Edits to a three-helix minibinder against an ArsR-family regulator

A phenylalanine near the N terminus is the most distinctive residue on a largely helical surface of the target, an ArsR-family transcriptional regulator from Insolitispirillum peregrinum. The binder is a 67-residue miniprotein. None of the designs has been made or assayed; structures and binding effects alike are computed.

Target sequence: MNVESFHSKAREAAALLQSLANEHRLMILCHLLHRPQSVSELEATLGLRQAALSQNLARLRKDGLVSVRRDGQHSIYAVQGQAVKAMISTLAHLFCPVDPIDPGDSSHDH

Starting binder: SNPEERKEVAEVLAAALLIMAAAMKGRGVSAEEIRRFARKALRIEREYGVTPELEEEVLRKVEKILA

Structure prediction before any mutation:
């Protein structure tokens, strides 16, 4: 990896990490990685007020880390992007509220 | 995804891991814990295009951070 390519990747990595540097956004992403969910489902699980939850979801969507689709009257959010999926999977092993990413993986060995 | 996209993702993940390792060291996390984190992260990241060559490069850079 040459110096110019590394600077570009470091900038992308820093932007990703900055989007994740919030406990509420990390928890939202952990839950969405487990399964796509509506705002109401996330509110019930996380105990955040809808206004605060909506602000964090808007930031994640602006940063390209979640997608949204309509399902009747509900908006269903899902994690978007392979980099963020990999990052949250790695961090989930530290937080433990998220199921293992692969039941057949030997990740339970330390 | 195509091979070029996988390579790009893997390089971003490698850079992010190095930034995190440096931050962990600066916060007083032990070298042994940082190595364990890096190896576990790289194991997961293999599914996202991290090759054995990139993994070796990342681990060498982690050791430079820890030195």
């Amino acid at each position: 990896m040459n110096v110019e390519s590394f600077h570009s990747k470091a900038r992308e990595a820093a932007a990703l990490l900055q989007s994740l540097a919030n406990e509420h956004r990390l928890m939202i992403l952990c839950h969405l990685l487990h399964r796509p969910q509506s705002v109401s489902e996330l509110e019930a699980t996380l105990g955040l007020r809808q206004a605060a939850l909506s602000q964090n979801l808007a930031r994640l969507r602006k940063d390209g880390l979640v997608s949204v689709r309509r399902d009747g009257q509900h908006s269903i959010y899902a994690v978007q992007g392979q980099a963020v999926k990999a990052m949250i999977s790695t961090l989930a092993h530290l937080f433990c509220p998220v199921d293992p990413i692969d039941p057949g993986d030997s990740s339970h060995d330390h | 995804s195509n091979p070029e996209e996988r390579k790009e993702v893997a390089e971003v993940l490698a850079a992010a891991l190095l930034i995190m390792a440096a931050a962990m060291k600066g916060r007083g996390v032990s070298a042994e814990e940082i190595r364990r984190f890096a190896r576990k992260a790289l194991r997961i990241e293999r599914e996202y295009g991290v090759t054995p060559e990139l993994e070796e490069e990342v681990l060498r850079k982690v050791e430079k951070i820890l030195a």

At the start, binder helix 1 lies against target Lys9, Ala13, Leu17 and their neighbours and reaches across to target Gln82 through Met87. Binder helix 2 follows the target from Gln82 to Leu94. Each variant is built on the running best and compared with it. Edits always refer to binder residues.

Variant 1. Val12→Ile lengthens a helix 1 side chain that rests on target Lys9, Glu12 and Ala13. With this swap, the binder is predicted to bind about as well as the running best, which remains the starting design. Ile12 keeps target Glu12 and Ala13 but leaves Lys9, and a few contacts shift elsewhere. Either branched hydrophobic residue seems adequate here.

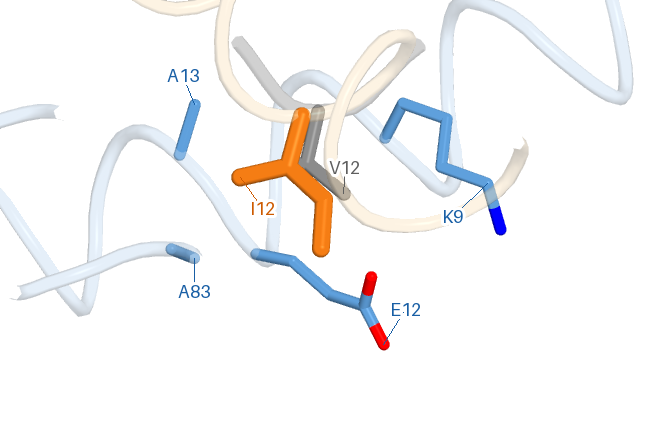
Val12→Ile near target Lys9, Glu12, Ala13 and Ala83, with the old side chain in gray, the new one in orange and target residues in blue. Throughout, dashed lines are the polar contacts of just the one model drawn; some don't hold up in repeat predictions, and the text doesn't count them.

Variant 2. Glu8→Asp/Met20→Pro alters two helix 1 residues. Glu8 forms a salt bridge with target Lys9 while lying near the like-charged target Glu12, and Met20 sits against target Leu17 and Met87. Predicted recognition of the target is far poorer, and the pair is dropped. The complex cannot be modelled reliably. Proline could break the helix and remove a hydrophobic contact, while the shorter aspartate might miss the lysine; their effects cannot be separated.

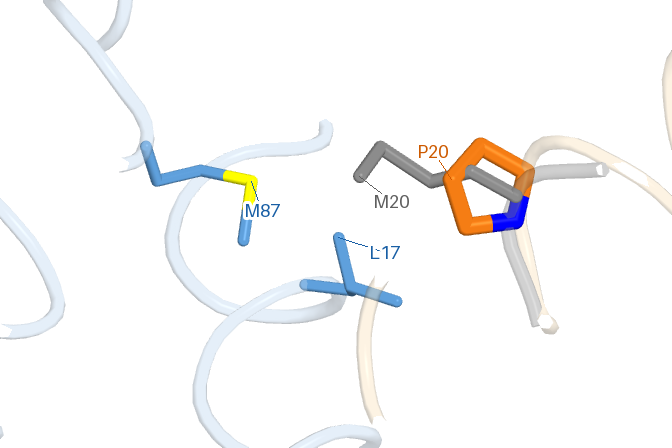
Met20→Pro laid onto the earlier design's pose, with target Leu17 and Met87.

Variant 3. Glu8→Met/Glu45→Leu replaces the salt-bridge partner of target Lys9 and a helix 2 glutamate that grazes target Thr90. Computed affinity falls relative to the running best, and neither edit is kept. Met8 makes no lasting contact, while Leu45 meets target Ala86. Losing the charge pair is a plausible cost, though either edit could be responsible.

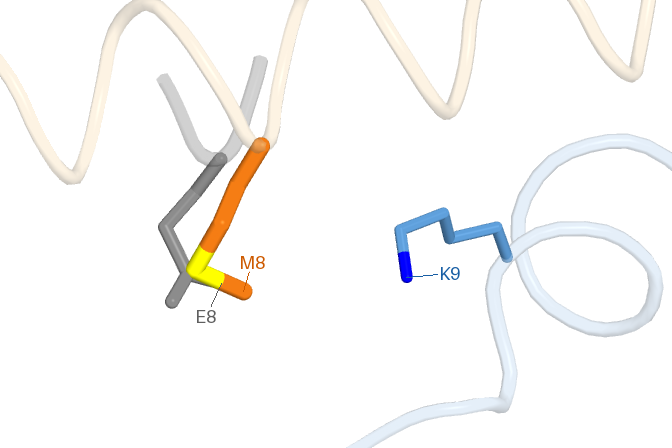
Glu8→Met beside target Lys9.

Variant 4. Glu11→Lys reverses a charge in helix 1, where the glutamate touches target Met1 and Lys9. The swap yields a binder predicted to be weaker, and it is set aside. No dependable pose emerges. In this setting, a positive charge near target Lys9 may be unfavorable, but there are no contacts to confirm that.

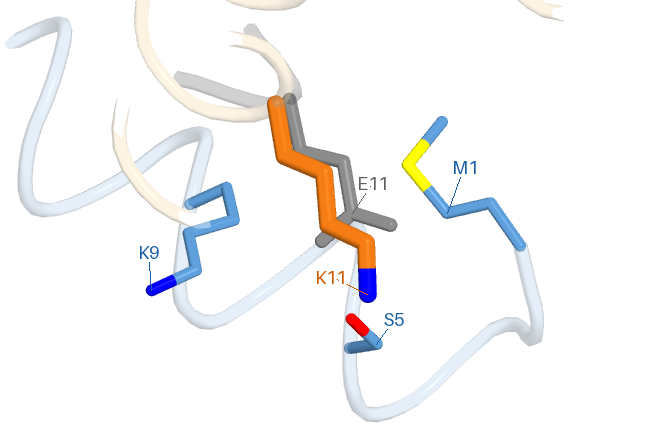
Glu11→Lys with target Met1, Ser5 and Lys9.

Variant 5. Tyr48→Phe/Lys61→Glu removes the hydroxyl from a helix 2 ring lying on target Gln82, Lys85 and Ala86, and reverses a helix 3 charge that has no regular target partner. Modelled recognition is better, and this becomes the running best. Phe48 lies on target Ala86 and Ser89, while Glu61 remains clear of the target. Binder Leu13, Ile44 and Glu45 pick up target Met87, Leu94 and Thr90, respectively, although Leu13 leaves Ala83 and Ile44 leaves Ser89. The less polar ring may seat helix 2 better, but the charge reversal could also contribute.

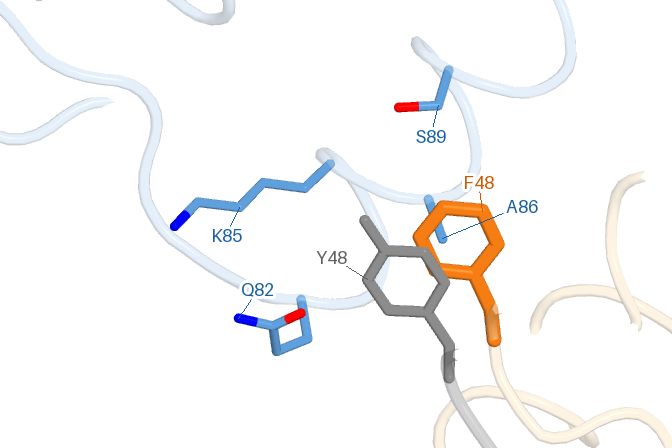
Tyr48→Phe with target Gln82, Lys85, Ala86 and Ser89.

Variant 6. Glu5→Leu changes a residue early in helix 1 that only brushes target Gln82. Predicted affinity drops below that of the running best, so Glu5 stays. Leu5 finds no stable partner, and the contacts do not explain the decline. Leaving a hydrophobic side chain exposed to water is one possible cost.

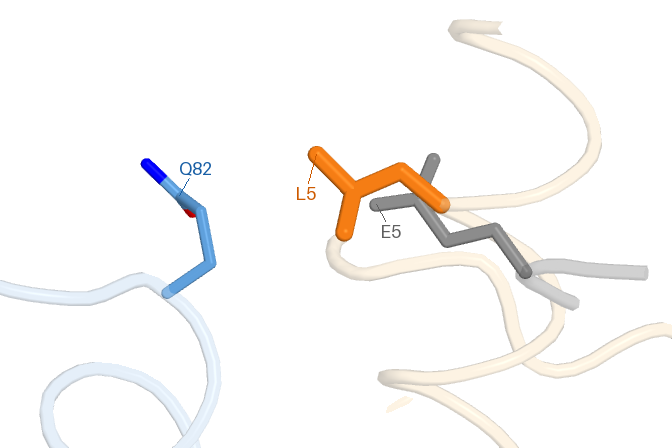
Glu5→Leu near target Gln82.

Variant 7. Leu18→Phe puts an aromatic ring on helix 1 where leucine touches target Phe6. With it, the binder is predicted to be stronger, and the edit is carried forward. Phe18 contacts both Phe6 and His7 of the target. Binder Glu11 and Ala14 also gain target Phe6, and binder Glu8 gains packing against target Lys9. Helix 3 gives up contacts with target Met1, including a backbone hydrogen bond from binder Glu57, and binder Glu45 leaves target Thr90. The broader ring probably helps complete a pocket around target Phe6, outweighing these losses.

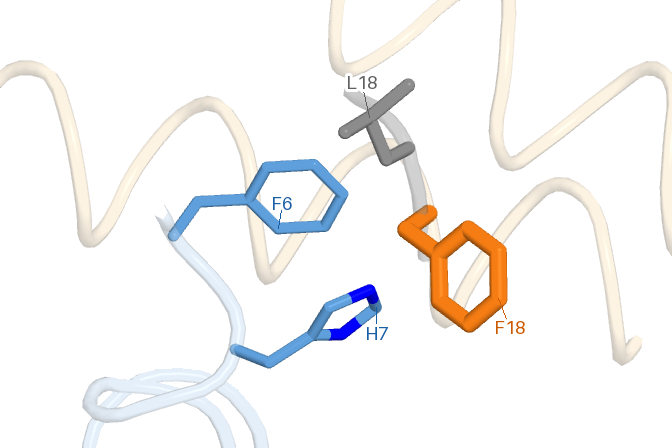
Leu18→Phe with target Phe6 and His7.

Variant 8. Ala41→Glu enlarges a helix 2 residue that lightly touches target Thr90 and Leu94. Recognition is computed to be much poorer, and alanine is retained. The binder has no trustworthy placement. A long, charged side chain probably finds neither room nor enough water between the helix and this largely nonpolar patch.

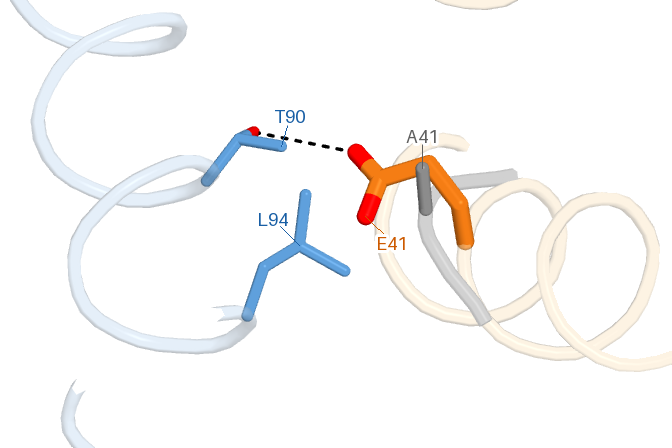
Ala41→Glu with target Thr90 and Leu94.

Variant 9. Phe48→His/Glu61→Gly replaces the ring on target Ala86 and Ser89 together with the helix 3 glutamate, which in the running best now touches target Phe6 and His7 and hydrogen-bonds to the latter. Modelled affinity falls sharply, and the variant is discarded. Its pose is uncertain. Histidine is more polar than phenylalanine, and glycine both removes the hydrogen-bonding side chain and tends to loosen helices, so both ends of the interface may suffer.

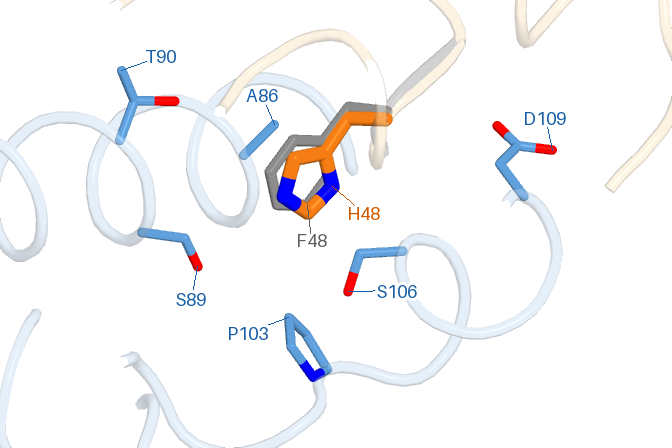
Phe48→His laid onto the earlier design's pose, with target residues including Ala86, Ser89 and Thr90.

Variant 10. Arg46→His/Glu47→Arg changes adjacent helix 2 residues, neither in steady contact with the target. After the swap, predicted binding is about the same, and the running best is unchanged. The new side chains also stay free of the target, which probably explains the tolerance.

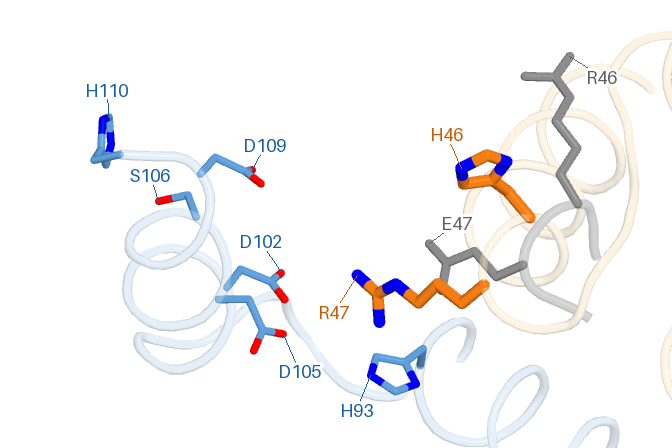
Arg46→His/Glu47→Arg with target His93, Asp102, Asp105, Ser106, Asp109 and His110.

Variant 11. Glu61→Ile changes only the residue that lies against target Phe6 and hydrogen-bonds to target His7. Predicted recognition is far poorer, so Glu61 stays. Ile61 holds no contact and the pose shifts: binder Glu11 and Ala14 lose target Phe6, and binder Glu8 loses packing on target Lys9. The glutamate's reach and hydrogen bond appear to help hold the target's N-terminal segment in place, which a short nonpolar side chain cannot do.

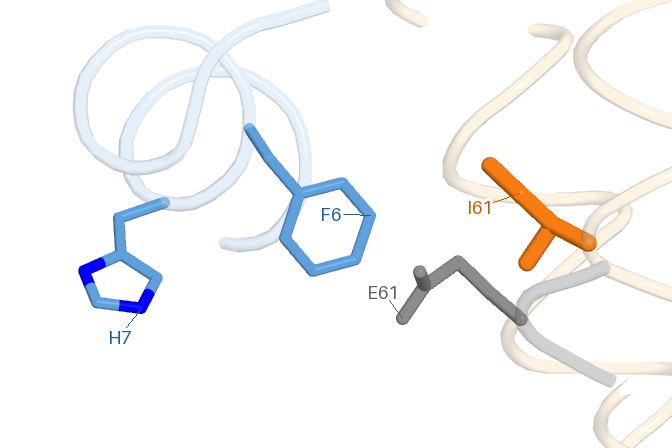
Glu61→Ile with target Phe6 and His7.

Variant 12. Glu11→Lys/Leu17→Ile revisits position 11, where the glutamate now rests on target Phe6, and alters a helix 1 leucine with no steady target contact. Computed affinity rises, and both edits enter the running best. Lys11 lies along target Phe6 and Lys9, Ile17 just reaches target Met87, and binder Glu45 now packs against and hydrogen-bonds to target Thr90. The same lysine fared worse in variant 4, so its effect seems to depend on context. Its long aliphatic stem may suit the rearranged surroundings of target Phe6, or Ile17 may supply the gain.

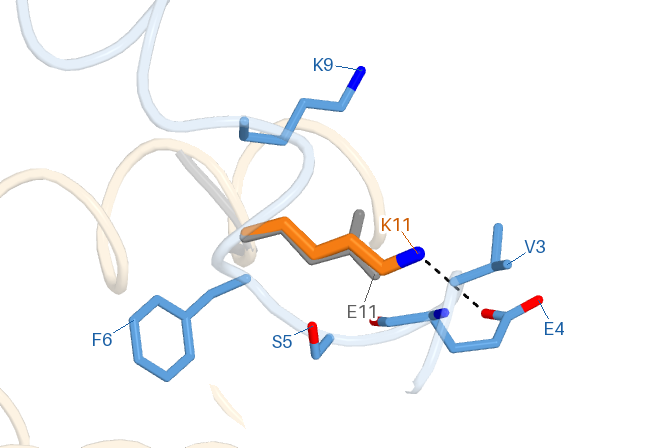
Glu11→Lys with target Val3, Glu4, Ser5, Phe6 and Lys9.

Variant 13. Val9→Tyr/Leu54→Phe enlarges a helix 1 residue on target Gln82 and Ala83 and a helix 3 residue on target Phe6. Together, these swaps give a binder predicted to be much weaker, and both are abandoned. No reliable complex results. Either ring could overfill a space already suited to a smaller aliphatic side chain.

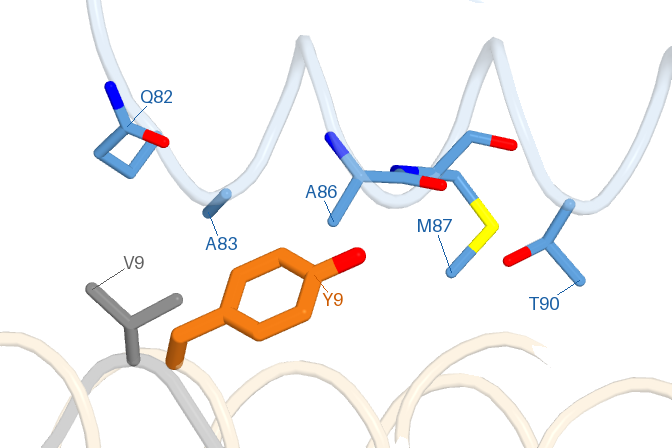
Val9→Tyr laid onto the earlier design's pose, with target Gln82, Ala83, Ala86, Met87 and Thr90.

Variant 14. Glu45→Thr shortens the helix 2 residue that touches and hydrogen-bonds to target Thr90. Modelled recognition is poorer, and Glu45 is kept. Thr45 still meets target Thr90 but lacks the hydrogen bond, and binder Leu13 loses target Ala83. Threonine is probably too short to make the same polar link, and it is also less favorable in a helix.

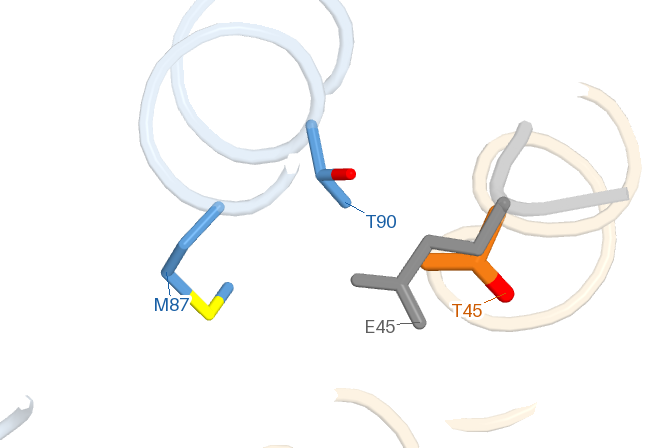
Glu45→Thr with target Met87 and Thr90.

Variant 15. Ala15→Tyr/Phe48→Leu changes a small helix 1 residue against target Phe6 and Lys9, and the ring against target Ala86 and Ser89. Predicted affinity falls steeply, and the pair is rejected. Tyr15 touches target Phe6, His7, Ala10 and Ala13 and hydrogen-bonds to His7. However, binder Lys11 and Ala14 lose target Phe6, binder Phe18 loses target His7, and Leu48 retains only target Ala86. The tyrosine may gain its contacts by wedging the pocket open, although the smaller residue at 48 may share the cost.

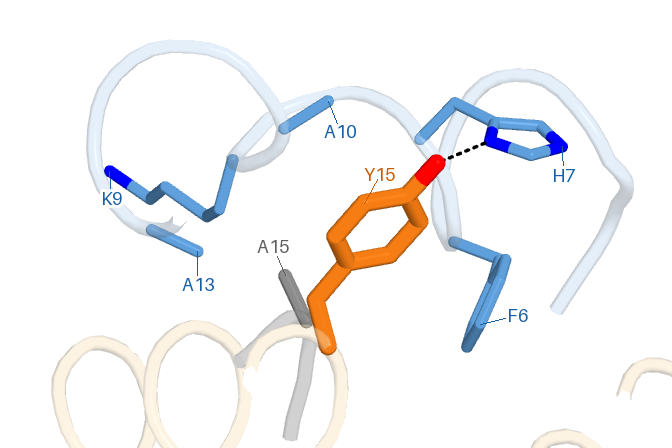
Ala15→Tyr with target Phe6, His7, Lys9, Ala10 and Ala13.

Variant 16. Phe18→Gln replaces the ring on target Phe6 and His7 with a polar amide. The swap leaves a far weaker binder by prediction, so Phe18 remains. Gln18 scarcely reaches target Phe6, and binder Lys11, Ala14 and Leu54 all lose it. With phenylalanine ahead of both leucine and glutamine, a broad hydrophobic face here seems to organize the whole pocket.

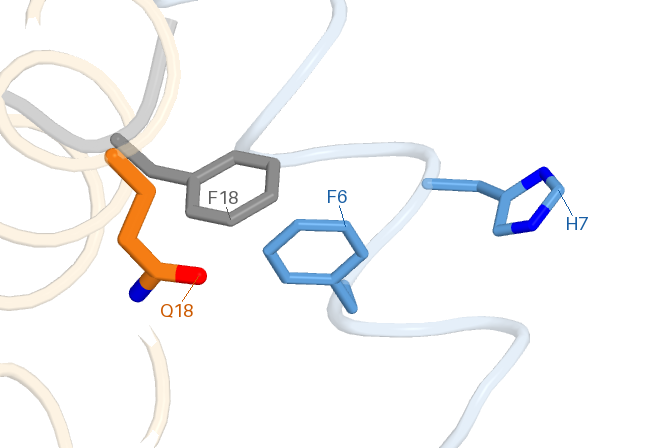
Phe18→Gln with target Phe6 and His7.

Variant 17. Ile17→Arg/Glu61→Arg introduces positive charges at a residue skimming target Met87 and at the one that touches target Phe6 and hydrogen-bonds to target His7. Computed recognition is much poorer, and neither edit is adopted. The model settles on no convincing pose. Arg17 could bury a charge beside the methionine, and Arg61 cannot accept a hydrogen bond through its side chain as glutamate can; either might account for the result.

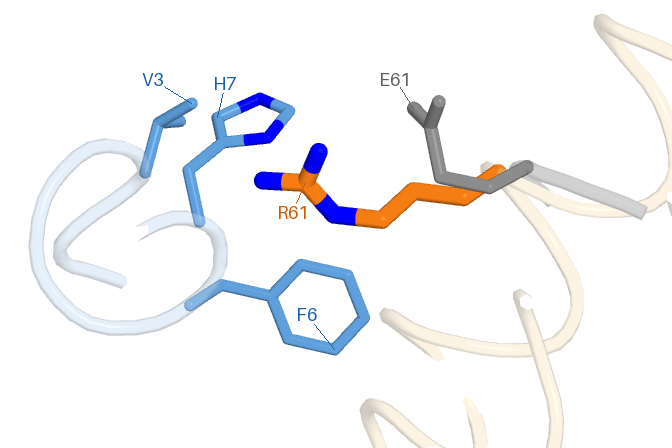
Glu61→Arg with target Val3, Phe6 and His7.

Variant 18. Lys11→Glu/Glu45→Phe restores the original residue where lysine lies on target Phe6 and Lys9, and replaces the hydrogen-bond partner of target Thr90. Predicted affinity falls far below that of the running best, and the variant is dropped. Glu11 touches only target Lys9, while Phe45 moves to target Ala86 and Met87. Binder Ala14 and Ala15 lose target Phe6, and binder Phe18 loses target His7. Losing the Thr90 bond and loosening the Phe6 pocket may both matter, but neither edit is isolated.

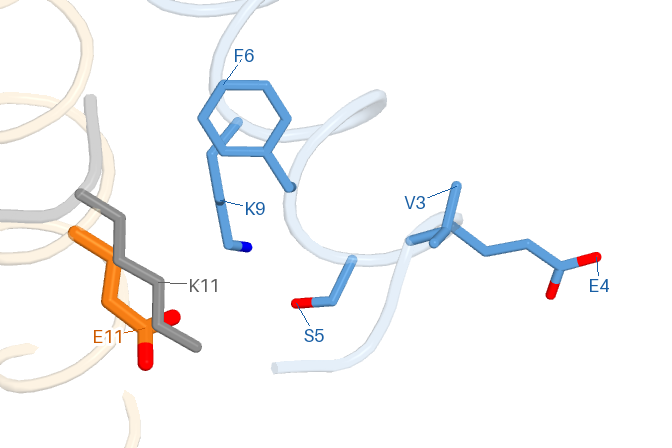
Lys11→Glu with target Val3, Glu4, Ser5, Phe6 and Lys9.

The best design overall is variant 12, which carries Glu11→Lys/Leu17→Ile/Leu18→Phe/Tyr48→Phe/Lys61→Glu. It is predicted to bind far better than the starting design, and its interface is modelled with confidence.

Final binder: SNPEERKEVAKVLAAAIFIMAAAMKGRGVSAEEIRRFARKALRIEREFGVTPELEEEVLREVEKILA

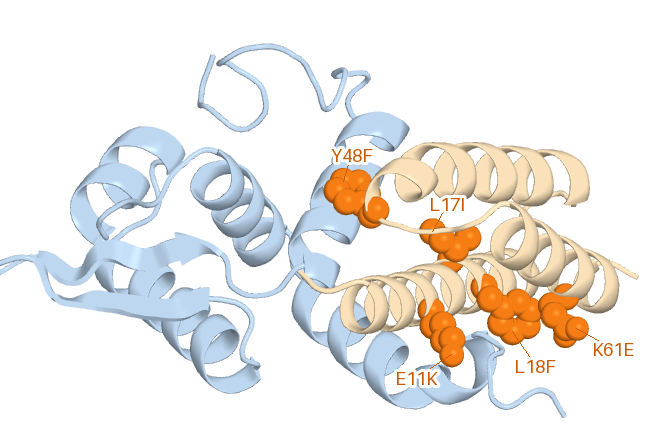
The whole final complex, with the target in pale blue, the binder in pale orange and side chains that differ from the start as orange spheres.

The predictions favor, above all, a binder that encloses target Phe6. The clearest preferences are an aromatic ring at binder position 18 and a glutamate at 61 that hydrogen-bonds to target His7. Binder Lys11, Ala14, Ala15, Leu54, Glu57 and Val58 complete the pocket, although the evidence for lysine at 11 depends on context. Nearby, binder Glu8 pairs with target Lys9, and either valine or isoleucine serves at 12.

Along the rest of the site, the favored design sets binder Leu13, Ile19 and Met20 against the target's alanines, Leu17 and Met87. Helix 2 offers Phe37 and Ile44 to target Leu94, Phe48 to target Ala86 and Ser89, and a glutamate at 45 long enough to hydrogen-bond to target Thr90. Binder positions 46 and 47 appear tolerant.

The predictions disfavor glutamate in place of the binder's small Ala41, glutamine at 18, isoleucine at 61, threonine at 45 and leucine at 5. Paired edits also suggest, less firmly, avoiding bulky rings at 9, 15, 45 and 54, arginine at 17 or 61, and proline within helix 1.